User: My starting design is an antibody Fv against the PLAT domain of human pancreatic lipase-related protein 2. How does it sit?

Target: WRYKISVTLSGKEKVNGYIRIALYGSNENSKQYEIFKGSLKPDASHTCAIDVDFNVGKIQKVKFLWNKRGINLSEPKLGASQITVQSGEDGTEYNFCSSDTVEENVLQSLYPC

Starting design: VH: QVQLQESGPGLVKPSETLSLTCTVSGFSIKDDYWHWVRQAPGKGLEWLGVIDYEGRTLYNTPFTSRLTISVDTSKNQFSLKLSSVTAADTAVYYCAREEDMAFGHWGQGTLVTVSS VL: EIVLTQSPDFQSVTPKEKVTITCRASQSIDDDLHWYQQKPDQSPKLLIKHASELHSGIPSRFSGSGSGTDFTLTINSLEAEDAATYYCQQIYNNTVTFGQGTKLEIK

In silico complex, binder last:
């Protein structure tokens, strides 16, 4: 099952690293999928398609995770202000929002908005 | 076009301080990470350190006691000072721009010879 | 400290041949390996980033592969202008190291 994921980042400064998303659905929850690796800039958006082995059902929340990689000259916090998910099966579009930023390797939950 | 240009004295006496400046054009120095790399004659590439526009730095371990990298955002420049030089510091010195975790733009390099 | 070991140190090659250069990391660096070409008296030039991403403006005869510890740069049909020294580079964990270099010469 294909899902198109778009992540809009939040925070105060650039981070070099990667971001991952897990889908939490009415049927089953997905594993973490890497969406982007590189320069993670506040207010930038990154889009990726993922292939999950099953239909997650109605998507009830998503979890965002990020980790540093490469050179990072500070200890920033990063978040996702908005995550959109479009199901390739039926075209249903979901929107999830948060105002939080988190440290590296701390899960951030985003809820329907 | 992003361009980087190293400048500074090509000859430095032993025990003195090597000083170089990289002038950046085509891009603001505020956008990325800025590196110094050197290459001794006939040898490989050696990373020296990195700076951002706020002046935060990270130095390669062998150089932490002798190396200072600085930035002047008003001139769109960053600079290198290496103290207490010896003949082993004779090299071509490059500045480089890091974007997406790779060095996509390099200066032309400047040879610095340490000799009495 | 992450050490990158290239192989071979030197290779003499015929035009139009396929050339393979390897880089081995002393620990896993995922795909955070980059390749550079340096011609005599010139600055290095980025060829490949993140193990396999061809940099803008680089000819398609260049390709990269690998992850973890073992990485390969391939030139599928060598041209005379490809005579140069090639370096692998890692930027994995607040350090930057380069391989020792591989010099390619044309026969």

Reply: It sits mostly on target loops. Heavy Tyr33, CDR-H2 and CDR-L3 surround the target's Gly70 to Ser74 stretch, including hydrophobic Ile71 and Leu73. CDR-H3 lies against target Asn16, Gly38 and Ser39, while CDR-L1 aspartates pair with target Lys37 and Arg69.

Every structure and binding effect here is computed, not measured. Numbering is sequential along each chain; antibody residues are marked heavy or light, and the rest are the target's.

User: What does light Asp30Tyr do in the first round?

Reply: This CDR-L1 aspartate forms a salt bridge with target Arg69. With tyrosine, predicted binding is unchanged, so the starting design remains the baseline. The ring only grazes Arg69. Light Asp32 also pairs with that arginine, which may make the lost bridge dispensable.

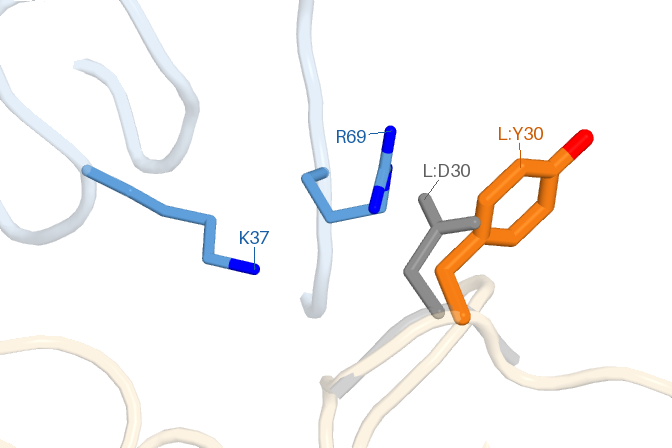
Light Asp30Tyr, with the old side chain gray, the new one orange, and target Lys37 and Arg69 blue. Dashes in these pictures mark polar contacts in a single prediction; a bond that most other predictions lack is treated as absent in the text.

User: And heavy Tyr33Phe with heavy Arg56Trp?

Reply: Heavy Tyr33, in CDR-H1, touches target Lys14, Ile71, Asn72 and Leu73 and hydrogen-bonds to the Leu73 backbone. Heavy Arg56, in CDR-H2, pairs with Glu13 and rests on Leu73 and Ser74. The pair comes out behind in the prediction and is dropped. Phenylalanine loses the hydrogen bond and Asn72, while tryptophan keeps only Leu73. Lost polar contacts or added bulk could be responsible.

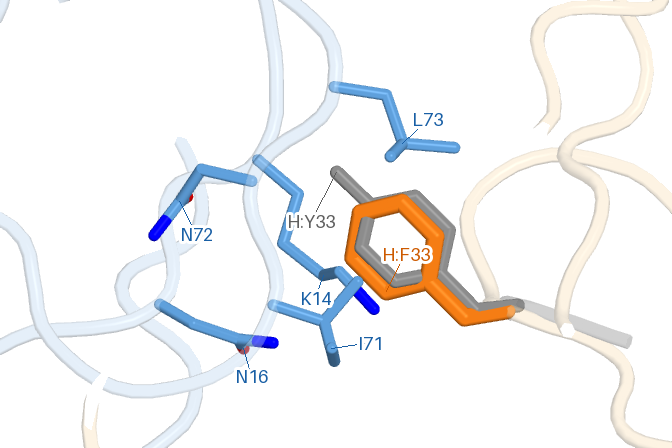
Heavy Tyr33Phe among target Lys14, Ile71, Asn72 and Leu73.

User: What about heavy Met101Glu and light Asp30Glu?

Reply: Heavy Met101, in CDR-H3, lies against target Asn16, Gly38 and Arg69, and light Asp30 pairs with Arg69. The combination is predicted to be neutral and is not kept. Both glutamates bridge to Arg69, but heavy Asp100 loses its hydrogen bond to Ser39 and light Asp32 its bridge to Lys37, so gains and losses may cancel.

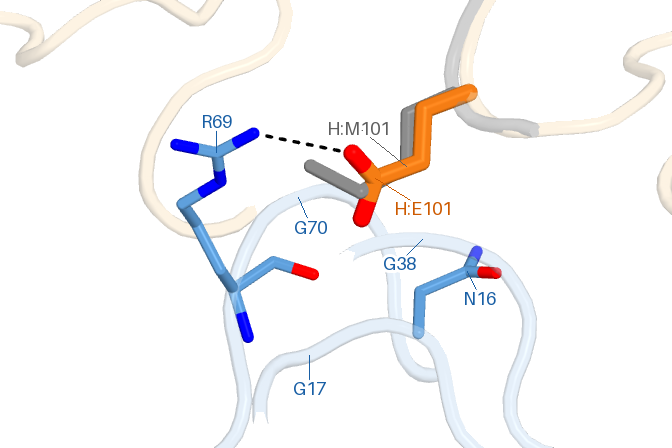
Heavy Met101Glu beside target Asn16, Gly38 and Arg69.

User: Suppose heavy Met101Glu comes with light Ile29Val instead?

Reply: Unlike the methionine, light Ile29 in CDR-L1 has no stable contact with the target. Predicted binding stays level. Valine makes none either, and the glutamate again bridges to Arg69 while the same Ser39 and Lys37 links disappear. Arg69 may already have enough acidic partners.

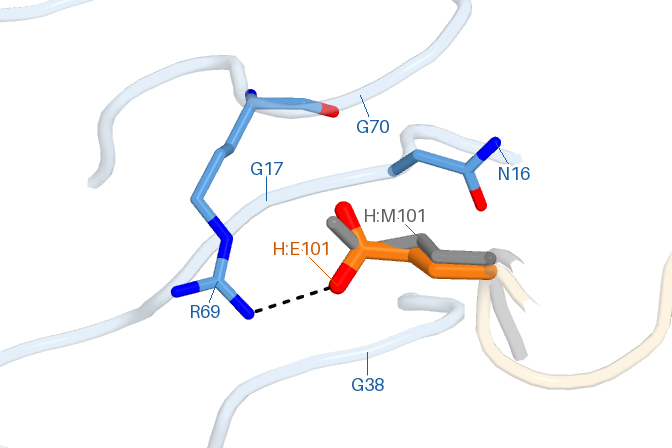
Heavy Met101Glu with target Asn16, Gly38, Arg69 and Gly70.

User: How do heavy Arg56His and light Tyr92Asp fare?

Reply: The arginine contacts target Glu13, Leu73 and Ser74; light Tyr92, in CDR-L3, leans on Arg69 and shares a backbone hydrogen bond with Gly70. This variant ties with the baseline in the prediction. Histidine retains only Leu73, while aspartate pairs with Arg69 and bonds to the Gly70 backbone. One salt bridge may be compensating for another.

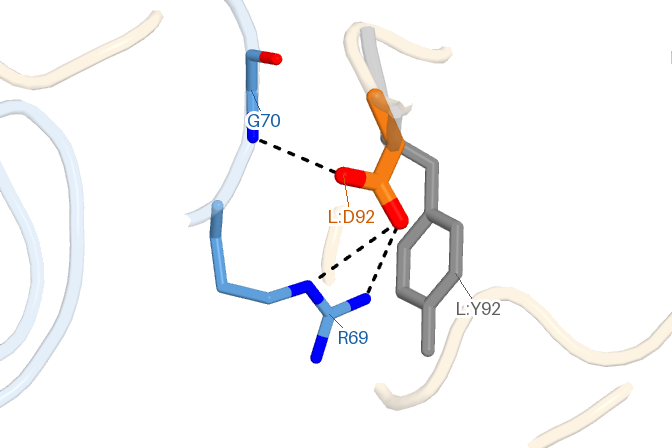
Light Tyr92Asp next to target Arg69 and Gly70.

User: And heavy Arg56Gln with light Asn93Ser?

Reply: Heavy Arg56 has those same contacts, and light Asn93 in CDR-L3 just brushes target Gly70. Predicted binding is unchanged. Serine also brushes Gly70, and glutamine keeps only Leu73. With no new salt bridge to compensate, this suggests the one to Glu13 matters little.

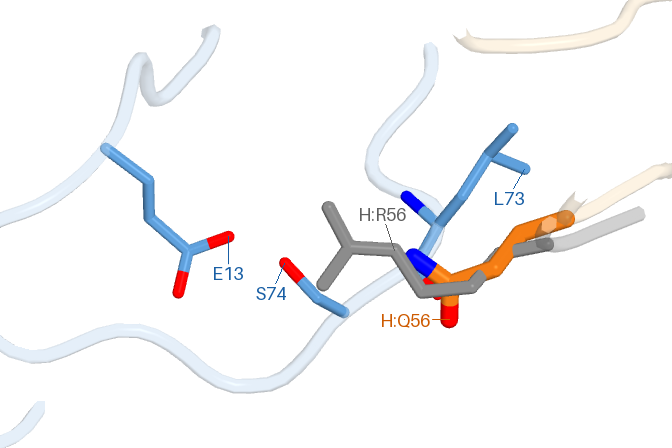
Heavy Arg56Gln near target Glu13, Leu73 and Ser74.

User: What if heavy Met101Glu, light Asp30Glu and light Ser52Asp go in together?

Reply: The methionine and aspartate both contact target Arg69, whereas light Ser52 in CDR-L2 has no lasting contact. The trio is predicted to be neutral. Both glutamates pair with Arg69, and the new aspartate finds no partner. Light Glu53 takes over light Asp32's bridge to Lys37, so extra negative charge seems mainly to reshuffle the pairings.

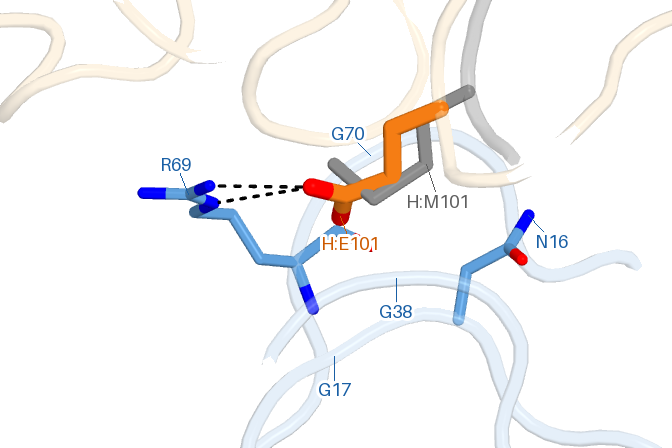
Heavy Met101Glu shown with target Asn16, Gly17, Gly38 and Arg69.

User: What happens with heavy Val50Ser and heavy Thr57Tyr?

Reply: Both are in CDR-H2, where the valine rests against target Leu73 and the threonine hardly reaches it. The prediction puts this variant neither ahead nor behind. Both new residues only skim Leu73, and heavy Glu98 gains a bridge to Lys14. The valine's contact appears modest or replaceable.

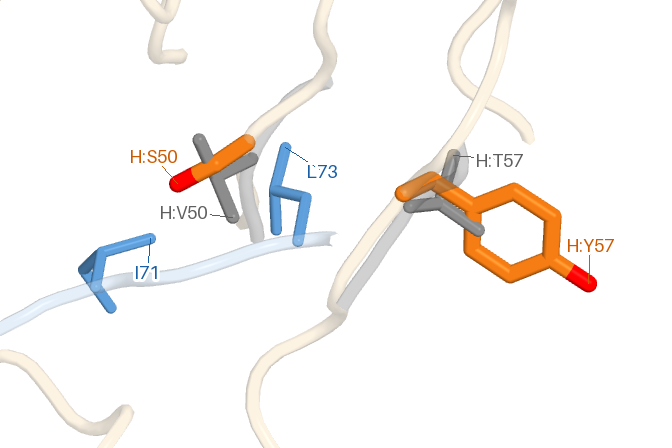
Heavy Val50Ser and Thr57Tyr beside target Ile71 and Leu73.

User: How about Tyr33Gln, Arg56Lys and Thr57Phe, all heavy?

Reply: The tyrosine spans target Lys14 and Ile71 to Leu73, the arginine reaches Glu13, Leu73 and Ser74, and the threonine grazes Leu73. Predicted binding is unchanged, leaving the starting design as the baseline. Glutamine hydrogen-bonds to the Ile71 backbone, lysine touches Leu73, and phenylalanine scarcely does. The contacts do not explain why losing so much packing is tolerated.

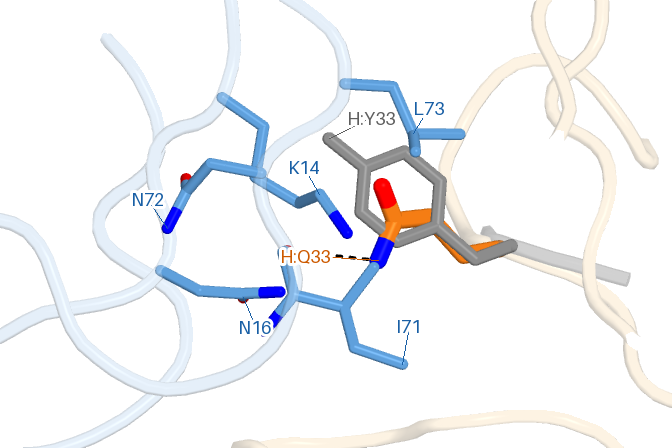
Heavy Tyr33Gln with target Lys14, Ile71, Asn72 and Leu73.

User: What does light Ile91Gln do?

Reply: This CDR-L3 isoleucine sits against target Gly70 and Ile71. The change improves predicted binding and enters the baseline. Glutamine still touches Ile71, heavy Val50 and Leu58 now meet that residue as light Val96 leaves it, and heavy Glu98 pairs with Lys14. A flexible polar side chain may suit this spot beside the target's backbone, letting Ile71 settle against the heavy chain.

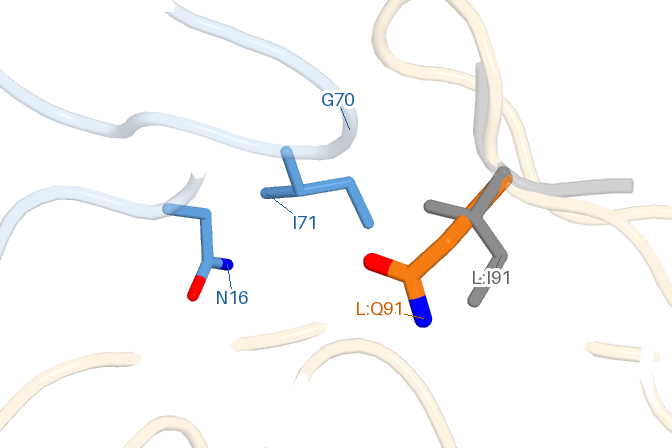
Light Ile91Gln near target Asn16, Gly70 and Ile71.

User: And light Asn93Asp?

Reply: In this baseline the asparagine has no consistent target contact. Its replacement is predicted to be neutral and is left out. Aspartate brushes Gly70 and Ile71, neither of which offers it a positive charge.

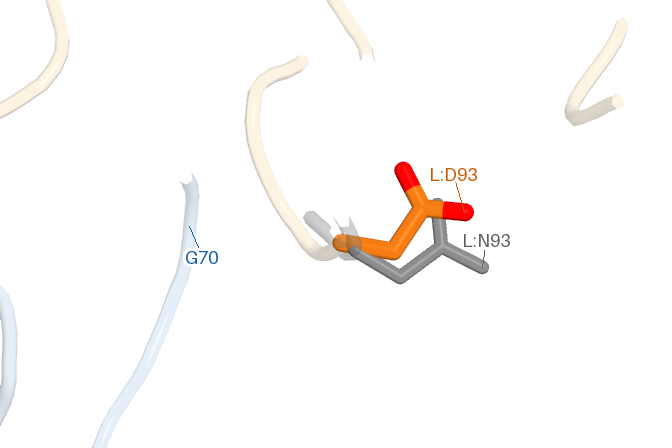
Light Asn93Asp beside target Gly70.

User: What about heavy Asp31Tyr, heavy Asp100Gln and light Asn94Tyr?

Reply: Heavy Asp31 in CDR-H1 grazes target Lys14 and Lys41, heavy Asp100 in CDR-H3 touches Gly38 and hydrogen-bonds to Ser39, and light Asn94 in CDR-L3 bonds to the Asn72 backbone. Predicted binding holds steady. Heavy Tyr31 lies on Lys41 and Pro42, and the glutamine reaches Phe36, but side-chain bonds to Ser39 and Asn72 go. New packing may merely offset those losses.

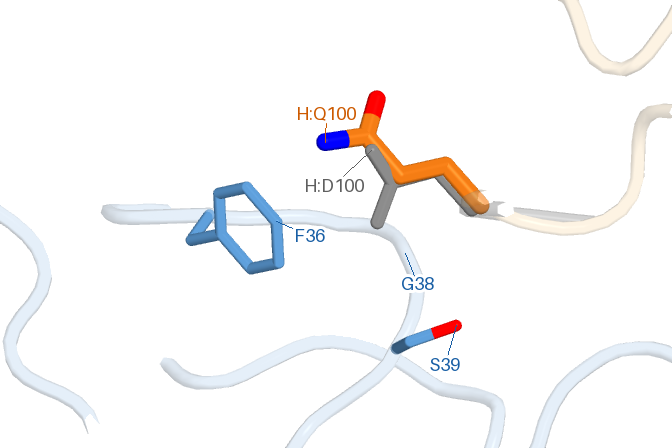
Heavy Asp100Gln with target Phe36, Gly38 and Ser39.

User: How do heavy Arg56Lys and heavy Arg97Glu compare with the baseline?

Reply: Heavy Arg56 pairs with target Glu13 and touches Leu73, while heavy Arg97 in CDR-H3 sits near the similarly charged Lys41. They come out level in the prediction. Lysine keeps only Leu73, and glutamate finds no stable partner. Any relief from repulsion seems small or offset.

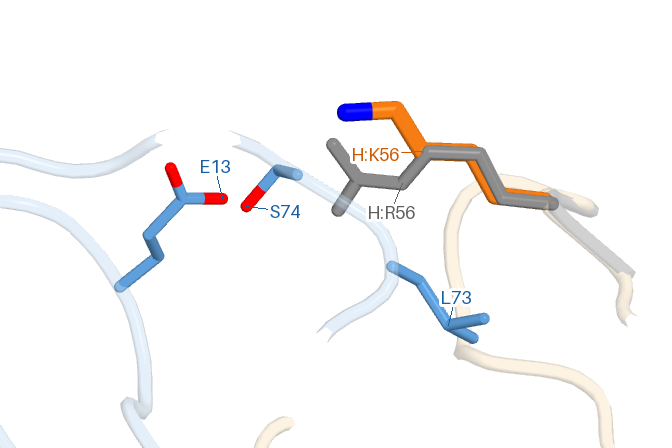
Heavy Arg56Lys near target Glu13, Leu73 and Ser74.

User: What follows from heavy Asp52Asn, light Gln91His and light Asn94Gln?

Reply: Heavy Asp52 in CDR-H2 touches target Leu73, light Gln91 touches Ile71, and light Asn94 bonds to the Asn72 backbone. The result is a slightly better predicted binder, and all three changes are kept. Heavy Asn52 stays on Leu73, histidine adds Gly70 and a hydrogen bond to the Ile71 backbone, and light Gln94 makes only glancing contact. Light Asn93 also gains a backbone bond to Ile71. Holding that backbone may help, though no single change can be credited.

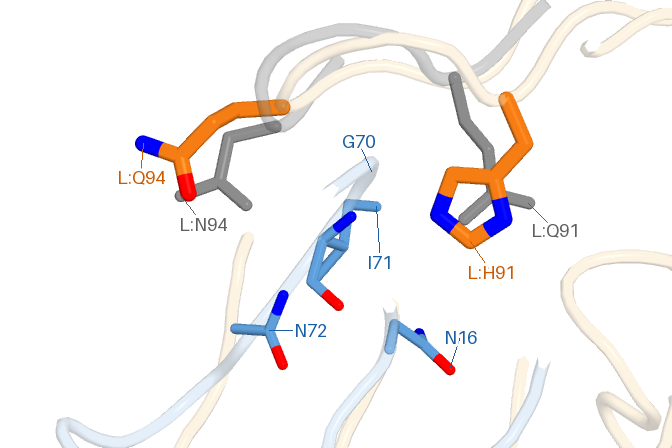
Light Gln91His and Asn94Gln around target Gly70, Ile71 and Asn72.

User: And heavy Asp31Gly with light Gln94Glu?

Reply: Heavy Asp31 now hydrogen-bonds through its backbone to target Lys41, and light Gln94 skims Ile71 and Asn72. The pair is predicted to be neutral, so the baseline stands. Both replacements touch the target only faintly, suggesting that neither side chain carries much of the interface.

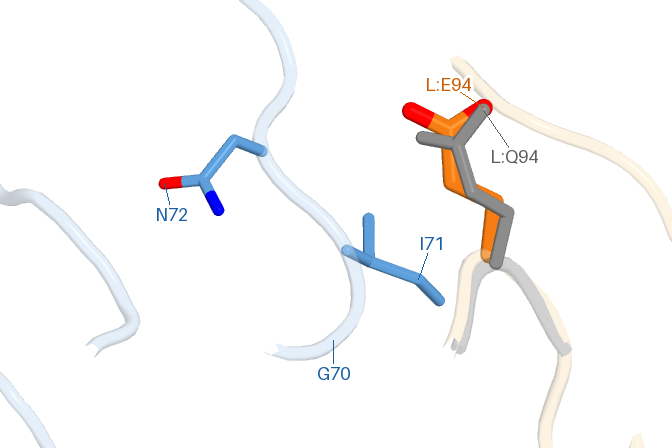
Light Gln94Glu beside target Gly70, Ile71 and Asn72.

User: What about light His91Gln with light Asn93Asp?

Reply: The histidine lies against target Gly70 and Ile71, and both old residues hydrogen-bond to the Ile71 backbone. This variant comes out slightly ahead in the prediction and becomes the baseline. Glutamine preserves the histidine's contacts and adds a hydrogen bond to Asn16, while aspartate loses the backbone bond. The Asn16 link is a plausible cause, since light Asn93Asp alone is neutral, although in a different background.

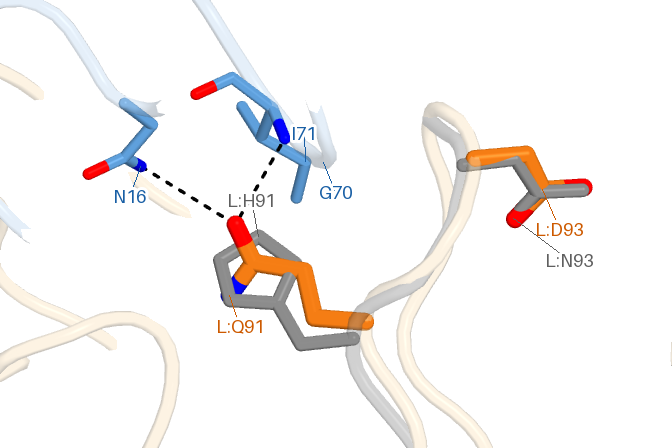
Light His91Gln and Asn93Asp with target Asn16, Gly70 and Ile71.

User: How do heavy Tyr33Phe, light Asp30Glu and light Tyr92Trp fare?

Reply: Heavy Tyr33 still touches target Lys14 and Ile71 to Leu73, bonding to the Leu73 backbone, and both light residues contact Arg69. Predicted binding is slightly reduced, so the changes are dropped. The light replacements preserve their contacts, but phenylalanine loses Asn72 and the hydrogen bond, and light Gln91 loses Asn16. These polar losses may contribute, but the round isolates none of them.

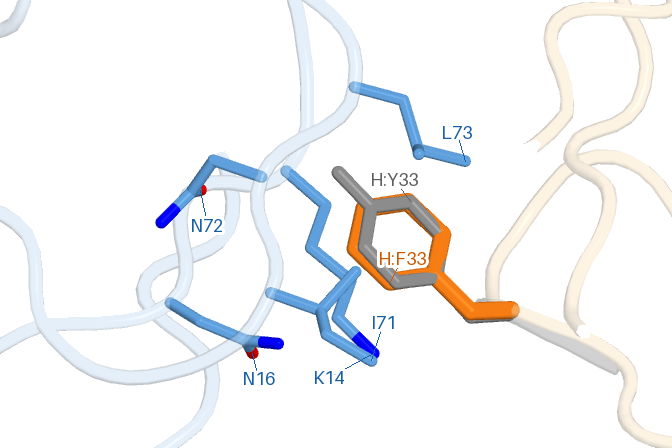
Heavy Tyr33Phe beside target Lys14, Asn16, Asn72 and Leu73.

User: And heavy Asn52Asp with heavy Arg56Tyr?

Reply: Both old residues rest on target Leu73. The pair is predicted to be slightly deleterious and is not kept. Aspartate maintains that contact, whereas tyrosine hardly reaches it. Looser packing could be the cause, as could a more negative CDR-H2 near target Glu13.

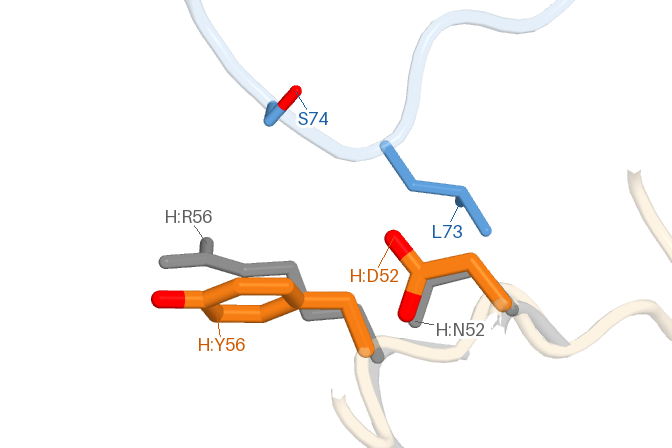
Heavy Arg56Tyr and Asn52Asp near target Leu73 and Ser74.

User: Which design ranks highest overall?

Reply: The one carrying heavy Asp52Asn and light Ile91Gln, Asn93Asp and Asn94Gln. It is a far better predicted binder than the start, with a confidently modelled interface. Only light Ile91Gln shows a predicted benefit on its own.

Final design: VH: QVQLQESGPGLVKPSETLSLTCTVSGFSIKDDYWHWVRQAPGKGLEWLGVINYEGRTLYNTPFTSRLTISVDTSKNQFSLKLSSVTAADTAVYYCAREEDMAFGHWGQGTLVTVSS VL: EIVLTQSPDFQSVTPKEKVTITCRASQSIDDDLHWYQQKPDQSPKLLIKHASELHSGIPSRFSGSGSGTDFTLTINSLEAEDAATYYCQQQYDQTVTFGQGTKLEIK

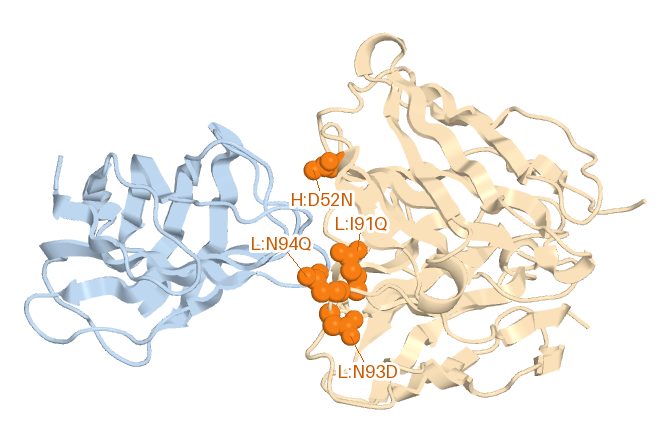
The final complex, with the target pale blue, the binder pale orange and side chains that differ from the start as orange spheres.

User: So what does this target want from a binder?

Reply: The predictions favor enclosing target Ile71 and Leu73 while hydrogen-bonding to the backbone around them. Heavy Tyr33, Trp47, Val50 and Leu58 supply aromatic and aliphatic packing, and light Tyr92 and Gln94 bond to the Gly70 and Asn72 backbones. At light 91 they favor a polar side chain, with glutamine reaching both Asn16 and the Ile71 backbone.

Around that core, acidic light residues 30 to 32 meet target Lys37 and Arg69, heavy Asp32 and Glu98 meet Lys14, and heavy Asp100 and Met101 cover Gly38 and its neighbors. Further acids around Arg69 bring no predicted gain.

The predictions lean against phenylalanine at heavy 33 and tryptophan or tyrosine at heavy 56, although these appear only alongside other changes. Glutamine at heavy 33 and histidine, glutamine or lysine at heavy 56 are tolerated in combinations. The favored pattern is therefore a side chain at heavy 33 that can hydrogen-bond to the target backbone, and a polar one without a large ring at heavy 56, resting on target Leu73.